The surface that the binder covers on the damage-inducible protein DinB, from Chloroflexota, combines an exposed strand, a patch of aromatic and aliphatic side chains, and loops bearing arginines. The binder is a 79-residue minibinder with a short opening strand and three helices. All structures and binding effects described here are computed, and none is measured.

Target sequence: MERMINRDGLMALYSYNAYANGLLLDTVEKLTEEQFSRRCSPSHGSVRSLLLHMLECEAFFLAQCQGQRFELEVASLPALADIRRQWRQLAEEQQGWITSLTHAGLTRQVRLELRGQELVFAVWELLLQAVVHSVHHRGELSVVCTGLGYPLPTMDIILHFIKQRGQSWPFD

Starting binder: GSIRFTLENFFHSQQIGELRMEARARLARSDSPADAAESEAIEDELDELQERISNGDISNEEVDAELARLRARVRRIAQ

Folding the sequences together gives this model.
């Protein structure tokens, strides 16, 4: 048995990713501009910079999977509204494209260059990298936003599944 | 403007983040106002380096050299 994540699994992960990023951005919207730019992100300096990094990485890995040159049309110091707009568009593209993938498409090899060396990944591995990377940084942002006075809401993936199915969450 | 992003940029951003985190960890063990000033200066330079990477204004070799210099400075905090 080949060990991989199939299309339906990736769709669940990407649906969750859009949901979790939406909750994150709703919390970030409560920050003042000073808080948004404050040097409080250990990995990327500010909440603004870390959000831009996450958006860039998600867009980059999708472009590599599609065999396209990566370009992202955003200012160097984007406003939150610009980040939200670009991420919404990207989420639609991610989910639409993944919906079209076959098993062969998921296992297709993508060649990336790093320091003159060729690295080879399957499409499904790069798609997984993008969303796992965003989970990692949402964890950092939870700590950062709590320190700014605005803790992130519960973001467990099972809560997303419950809401998609129209089930009640007993702790609301 | 457009933001250029490559796999090398991804890993350079990781290295910048690692240095920022190490500088903050070392500063947490220091009571020195000089160390606090140095940490702030290092973070300013890391932010500038990231911007140059994003804009394509610096070669990969120059980034490696800048990271090496900044790493040496970080290691002196709370030595």
């Amino acid at each position: 048995m080949e060990r991989m994540i199939n299309r339906d699994g990736l769709m669940a992960l990407y649906s969750y990713n859009a949901y979790a990023n939406g909750l994150l951005l709703d919390t970030v919207e409560k920050l003042t501009e000073e808080q948004f730019s404050r040097r409080c992100s250990p990995s990327h300096g500010s909440v603004r910079s870390l959000l831009l990094h996450m958006l860039e990485c998600e867009a980059f890995f999708l472009a590599q999977c599609q065999g396209q040159r990566f370009e992202l049309e955003v200012a160097s110091l984007p406003a939150l509204a610009d980040i939200r707009r670009q991420w919404r568009q990207l989420a639609e593209e991610q989910q639409g494209w993944i919906t079209s993938l076959t098993h062969a498409g998921l296992t297709r090899q993508v060649r990336l260059e790093l320091r003159g060396q060729e690295l080879v990944f399957a499409v499904w591995e790069l798609l997984l990298q993008a969303v796992v990377h965003s989970v990692h940084h949402r964890g950092e942002l939870s700590v950062v936003c709590t320190g700014l006075g605005y803790p992130l809401p519960t973001m467990d993936i099972i809560l997303h599944f419950i809401k998609q199915r129209g089930q009640s969450w007993p702790f609301d | 403007g457009s933001i250029r992003f490559t796999l090398e940029n991804f890993f350079h951003s990781q290295q910048i983040g690692e240095l920022r985190m190490e500088a903050r960890a070392r500063l947490a063990r220091s009571d020195s106002p000089a160390d606090a000033a140095e940490s702030e200066a290092i973070e300013d330079e890391l932010d500038e380096l990231q911007e140059r990477i994003s804009n394509g204004d610096i070669s990969n070799e120059e980034v490696d050299a800048e990271l090496a210099r900044l790493r040496a400075r970080v290691r002196r905090i709370a030595q």

At the start, the binder's strand pairs with the target's around L72, while binder residues F5, L7 and F10 lie on the patch formed by target C57, F60, F61, L112 and L114. The first helix continues past the target loop around P42, and acidic binder side chains meet target R39 and R115. Each round modifies the best design so far.

F5Y is worth a look, because it is predicted to leave binding about where it was. In the loop after the binder's strand, F5 touches target E56, C57, F60 and F70. Tyrosine keeps only E56 and F60, and binder I3 loses contacts too, including its backbone hydrogen bond to target L72. These losses do not explain the even result. We keep F5.

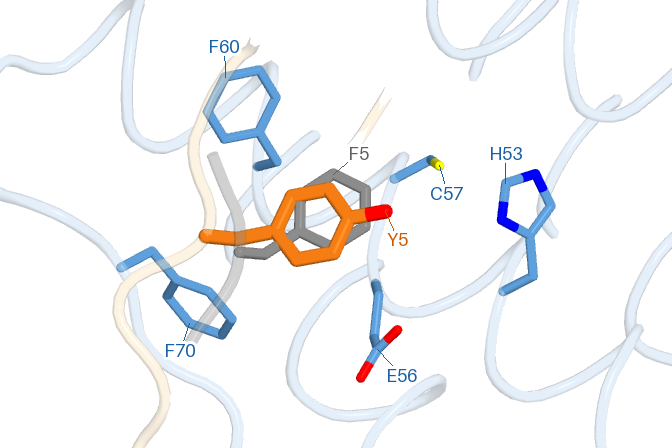
F5Y beside target E56, C57, F60 and F70, with the old side chain in gray, the new one in orange and target residues in blue. Dashes in these pictures mark polar contacts in a single prediction; only those that persist from model to model count as bonds in the text.

Under the L7F variant, interaction with the target is predicted to be strongly favoured. Leucine, in the binder's first helix, rests on target F60, L112 and L114. Phenylalanine holds these and reaches F61 and F121, while binder S2 and I3 gain contacts with target E71 and F70, respectively. The larger ring probably fills this hydrophobic hollow more completely. L7F is carried forward.

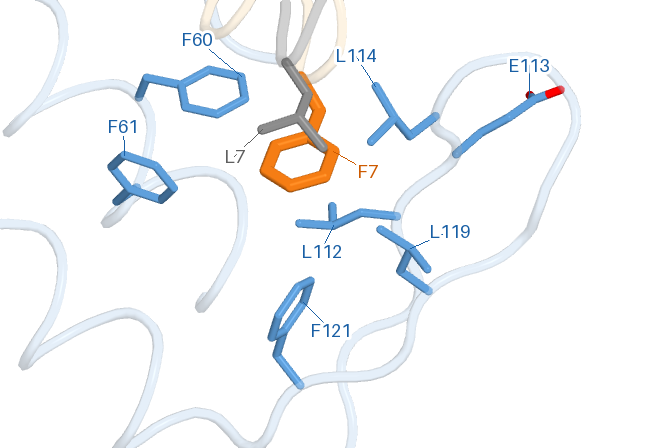
L7F among target F60, F61, L112, L114 and F121.

Swapped into the best design so far, I3V impairs predicted binding. In the binder's strand, isoleucine lies against target E56, F70, L72 and V74 and makes a backbone hydrogen bond to L72. Valine, one carbon shorter, holds no consistent contact, suggesting that the strand is less securely seated in this setting. I3 stays.

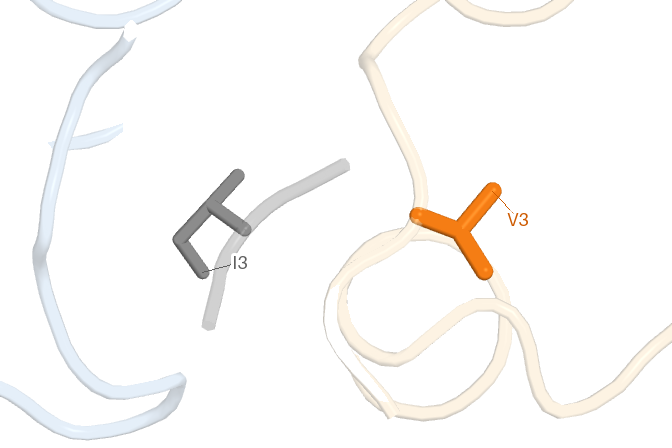
I3V, with the old binder laid onto the new pose and no target residue near enough to draw.

R4P deserves attention, because it sharply weakens computed binding. Binder R4 lies against target E71, close to the like charge of R69. Proline only grazes R69 and F70, and the binder's G1 and S2 lose their hydrogen bonds to target V74 and E71. With no backbone NH and a constrained ring, proline probably disturbs the strand pairing. It is discarded.

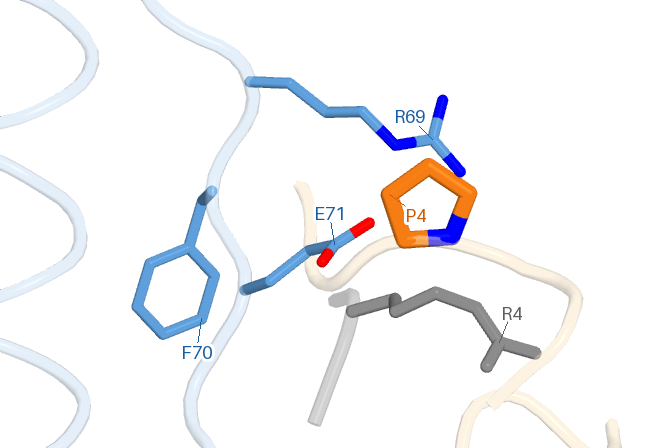
R4P near target R69, F70 and E71.

With E8P/R24Q/E43R/D47I, the interaction is expected to be heavily disfavoured. No reliable bound arrangement emerges, so we can only describe what is replaced. Binder E8 forms a salt bridge with target R115, R24 hydrogen bonds to the backbone of target S41, and E43 and D47 pair with target R39. Lost charge pairing and a proline in a helix are both plausible causes, but cannot be separated. None is kept.

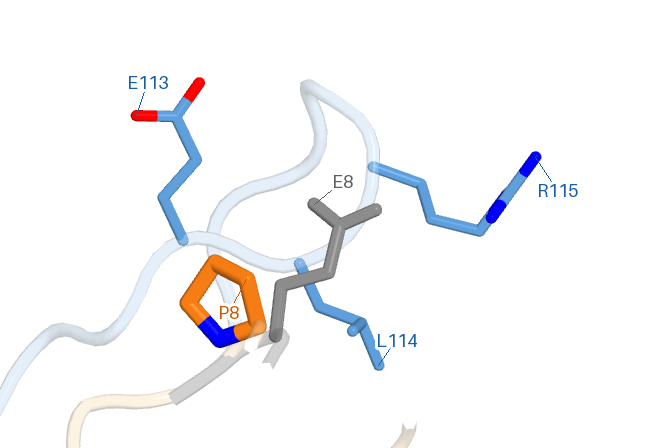
E8P near target E113, L114 and R115, with the variant laid onto the earlier design's pose.

Introduced into the best design so far, E8Y/D44E/E51A/D64R greatly reduces predicted binding. Again, the binder's placement is uncertain. Beforehand, binder E8 and D64 both pair with target R115, D44 pairs with target R39, and E51 just brushes target S76. Removing both acidic partners of R115 and adding a positive charge may be costly, although no substitution is tested alone here. The set is dropped.

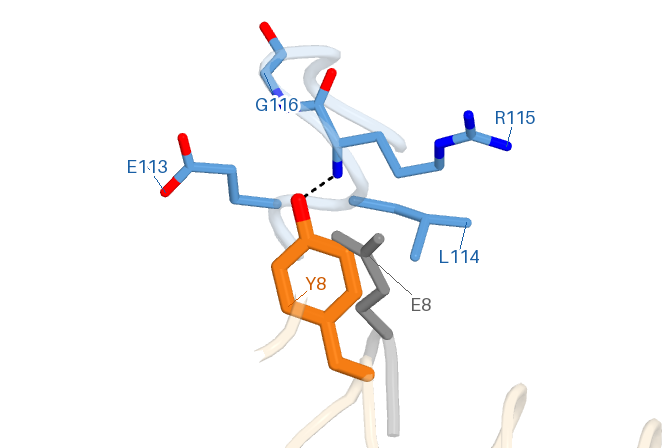
E8Y beside target L114, R115 and G116.

G17A is worth examining, because it improves modelled binding. Glycine, in the binder's first helix, makes only glancing contact with target P42 and S43. Alanine's methyl group settles against S43, binder R20 and M21 now touch that serine too, and R20 hydrogen bonds to its backbone. Binder R4 loses its packing on target E71. Alanine likely fills a small gap and may also steady the helix. G17A is carried forward.

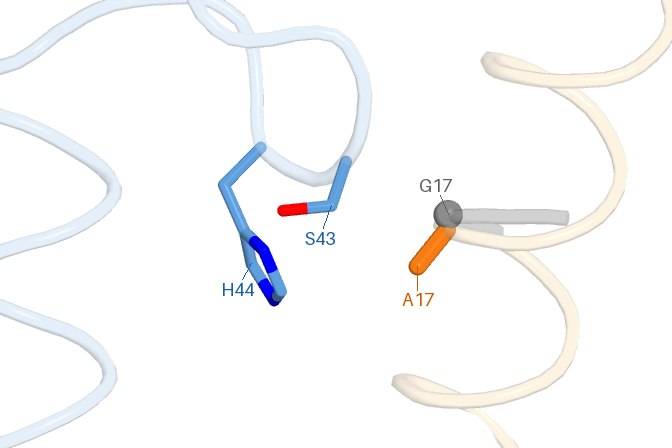
G17A next to target S43 and H44.

Under the E8H variant, interaction with the target is predicted to be disfavoured. Histidine still lies against target L114 and R115, but lacks the glutamate's hydrogen bond to the R115 backbone. A new contact between binder F7 and target L119 does not appear to compensate. The position seems to need a well-placed polar group as well as packing, and E8 remains.

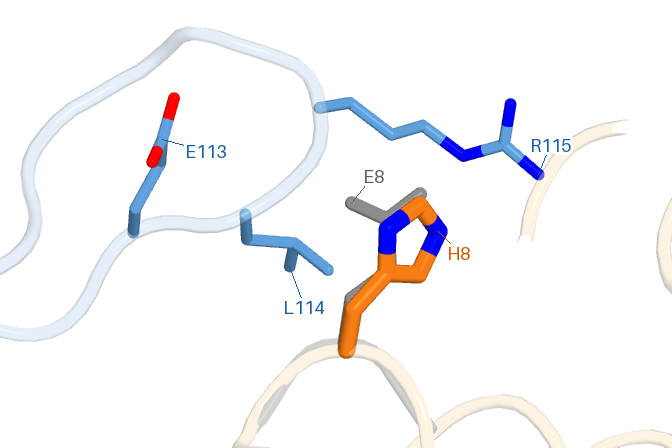
E8H alongside target E113, L114 and R115.

Tried again, now that the best design so far contains A17, I3V lowers predicted binding. This time valine keeps the backbone hydrogen bond to target L72 and touches E56, but gives up isoleucine's packing on F70, L72 and V74. The shorter side chain apparently costs something here even with that bond intact. We retain I3.

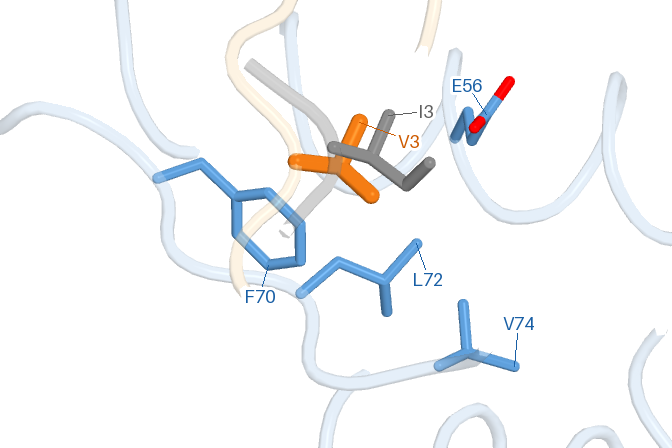
I3V among target E56, F70, L72 and V74.

S2H/I3Y/M21V/R24I merits a look, because it severely impairs computed binding. Binder H2 preserves serine's contacts with target E71. Y3 hydrogen bonds to target E56, but loses isoleucine's packing and the backbone link to L72. In the first helix, V21 and I24 still touch target P42, while the contact with S43 and the hydrogen bond to S41 disappear. Losses in both regions probably contribute, and the set is rejected.

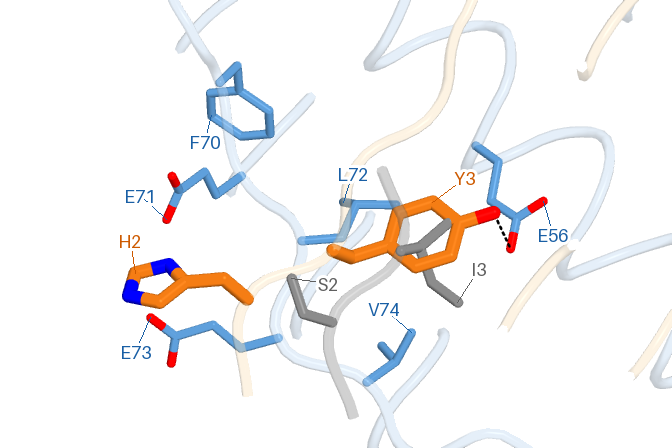
I3Y and S2H with target E56, F70, E71, L72 and V74.

With F5A/E8L/M21L/E40D, the interaction is expected to be strongly disfavoured. Binder A5 keeps target F60 and F70 but loses E56, and L8, like histidine earlier, cannot reproduce the hydrogen bond to the target R115 backbone. L21 loses target S43, position 40 still only skims target R39, and F7 shifts from target L114 to L119. Several small losses may add up. The design is unchanged.

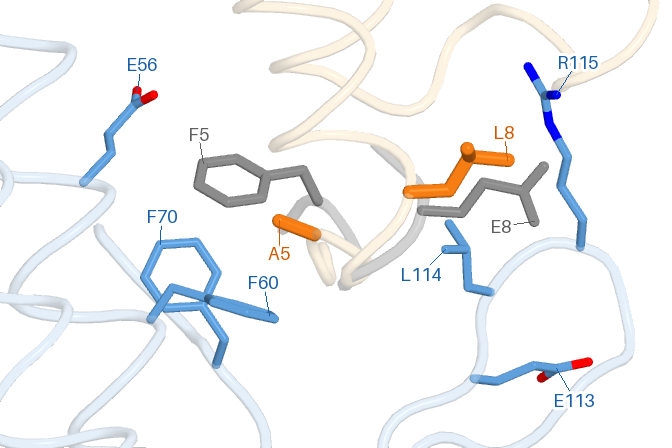
E8L and F5A with target E56, F60, F70, L114 and R115.

Placed in the best design so far, S54D makes little difference to predicted binding. Serine, in the binder's second helix, hardly meets target E56. Aspartate brings a like charge near it, while binder R4 regains contact with target E71. This peripheral site may be exposed enough to tolerate the charge. S54 stays for this round.

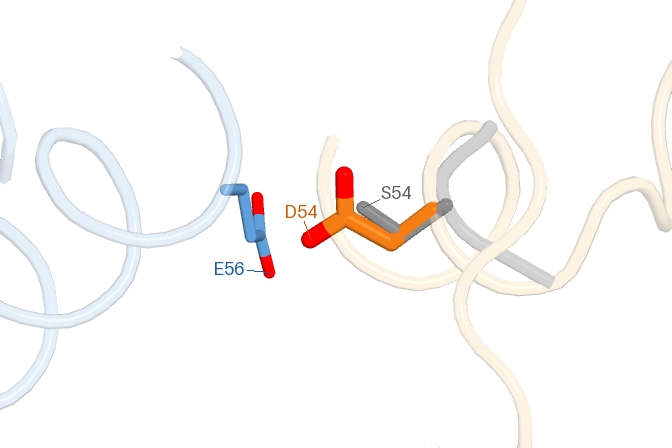
S54D near target E56.

F5L/F7Y/F10Y/E40K is worth studying, because it greatly weakens modelled binding. Binder L5 keeps the contacts of F5, and K40 stays at the fringe of target R39. Y7 trades target F121 for L119, while Y10 trades packing on target H133 for a hydrogen bond to Q129. The strand shifts too: binder S2 bonds to target E73 instead of E71, and I3 leaves target F70. Burying hydroxyls in a hydrophobic patch may be costly, but the cause is not isolated. Nothing is adopted.

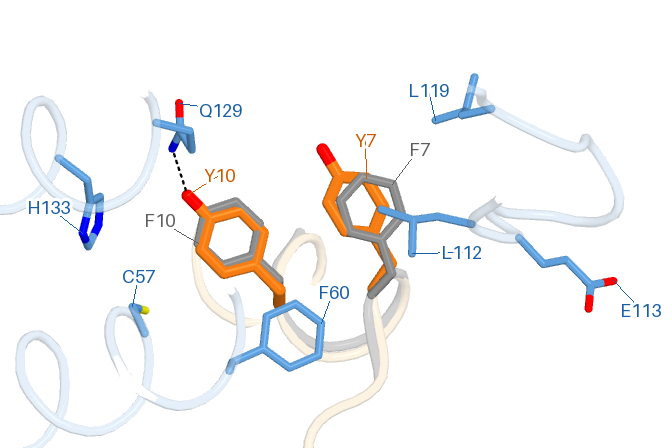
F7Y and F10Y with target C57, F60, L112, L119, Q129 and H133.

Under F7Q/R20H/E40R/E43I, interaction with the target is predicted to be heavily disfavoured. The binder sits differently, with Q7 hydrogen bonding to target Q64 and the F70 backbone in place of phenylalanine's hydrophobic packing. Binder H20, R40 and I43 make no lasting contacts, so R20's hold on target P42 through G45 and E43's salt bridge to target R39 are gone. Losing several anchors together probably explains the move. The variant is set aside.

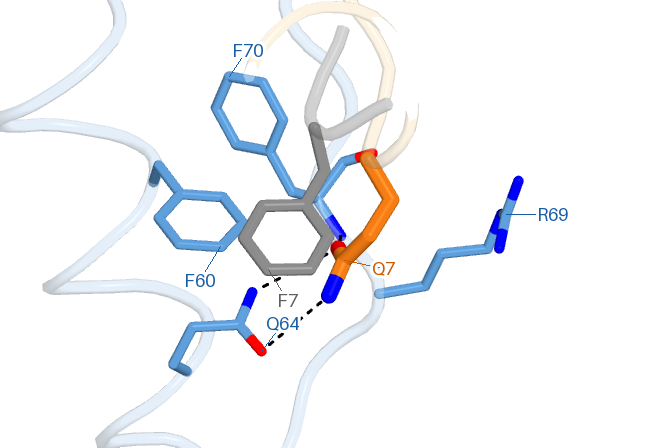
F7Q with target F60, Q64, R69 and F70, the old binder laid onto the new pose.

Swapped into the best design so far, I3V/R4E/F11V/S54D boosts predicted binding. Binder E4 forms a salt bridge with target R69, where arginine offered a like charge. V3 keeps the backbone bond to target L72 and packing on V74, V11 still touches target L114, and D54 grazes L72. Binder F5 gains packing on L72 and a backbone hydrogen bond to target F70, and N55 reaches V74, although F5 loses target E56 and F7 loses target F121.

Alone, I3V was unfavourable and S54D neutral. The new charge pair and added strand pairing are therefore an attractive explanation, but neither R4E nor F11V is tested separately. All four substitutions are carried forward.

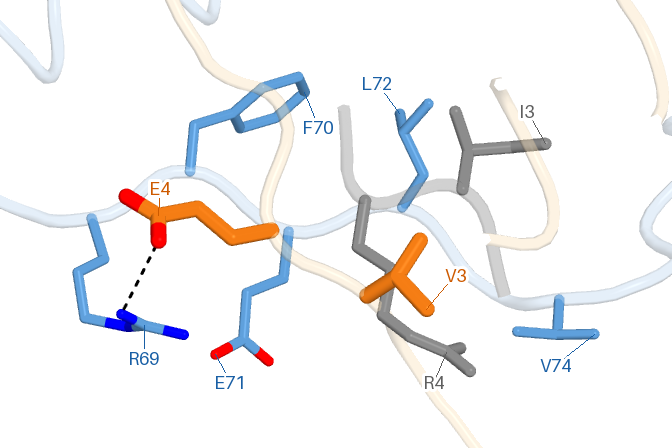
I3V and R4E with target R69, F70, L72 and V74, the old binder laid onto the new pose.

S2Q/F10D/R20A/E40D repays a look, because it sharply impairs computed binding. No dependable placement is found. Previously, binder S2 bonds to target E71, F10 rests on target C57 and F61, R20 spans the target's P42 loop, and E40 scarcely meets target R39. Putting a charge into the hydrophobic patch and truncating R20 are both likely liabilities, with unknown shares. None is retained.

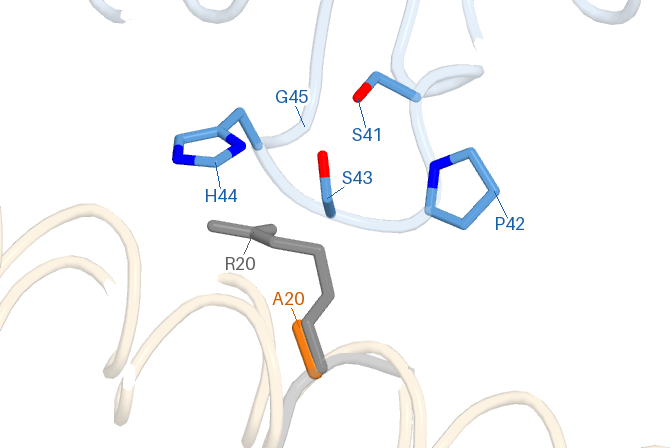
R20A by target S41 through G45, with the variant laid onto the earlier design's pose.

Under the G1H variant, the interaction is expected to be essentially unaffected. Histidine keeps the binder terminus's backbone hydrogen bond to target V74 and adds packing on the same residue. Extra contact at a probably flexible chain end seems to be worth little. G1 stays.

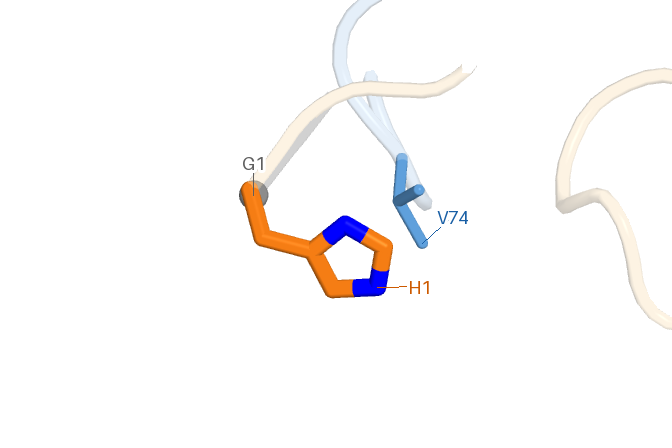
G1H beside target V74.

The best design overall thus carries I3V/R4E/L7F/F11V/G17A/S54D. Its predicted binding is much better than the starting binder's, and its interface is modelled with confidence.

Final binder: GSVEFTFENFVHSQQIAELRMEARARLARSDSPADAAESEAIEDELDELQERIDNGDISNEEVDAELARLRARVRRIAQ

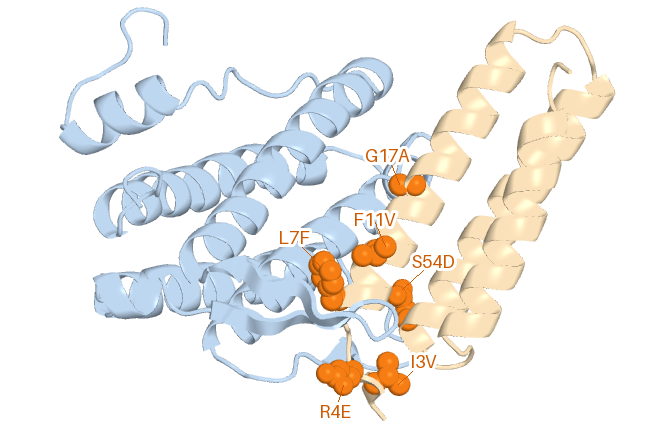
The final complex, with the target in pale blue, the binder in pale orange and side chains that differ from the start as orange spheres.

What does this target want from a binder? The predictions favour hydrophobic side chains on its central patch, above all phenylalanine at binder position 7 against target F60, L112 and L114. F5 and F10 flank that ring in the best design, with tyrosine tolerated at 5. They also favour a binder strand paired with target F70 through V74. Isoleucine beats valine at position 3 as a single change, yet valine serves in the combination that places glutamate at 4, opposite target R69.

Around this core, the predictions favour alanine at binder position 17 against target S43, and glutamate at 8 to bond with the target R115 backbone. The best design also keeps R20, M21 and R24 on the target's P42 loop, E43, D44 and D47 facing target R39, and D64 facing target R115, though these are only ever changed in groups. Binder positions 1 and 54 appear permissive. The computed results argue against proline in the strand and, less directly, against polar or charged groups at positions 7 and 10 and the removal of acids that face the target's arginines.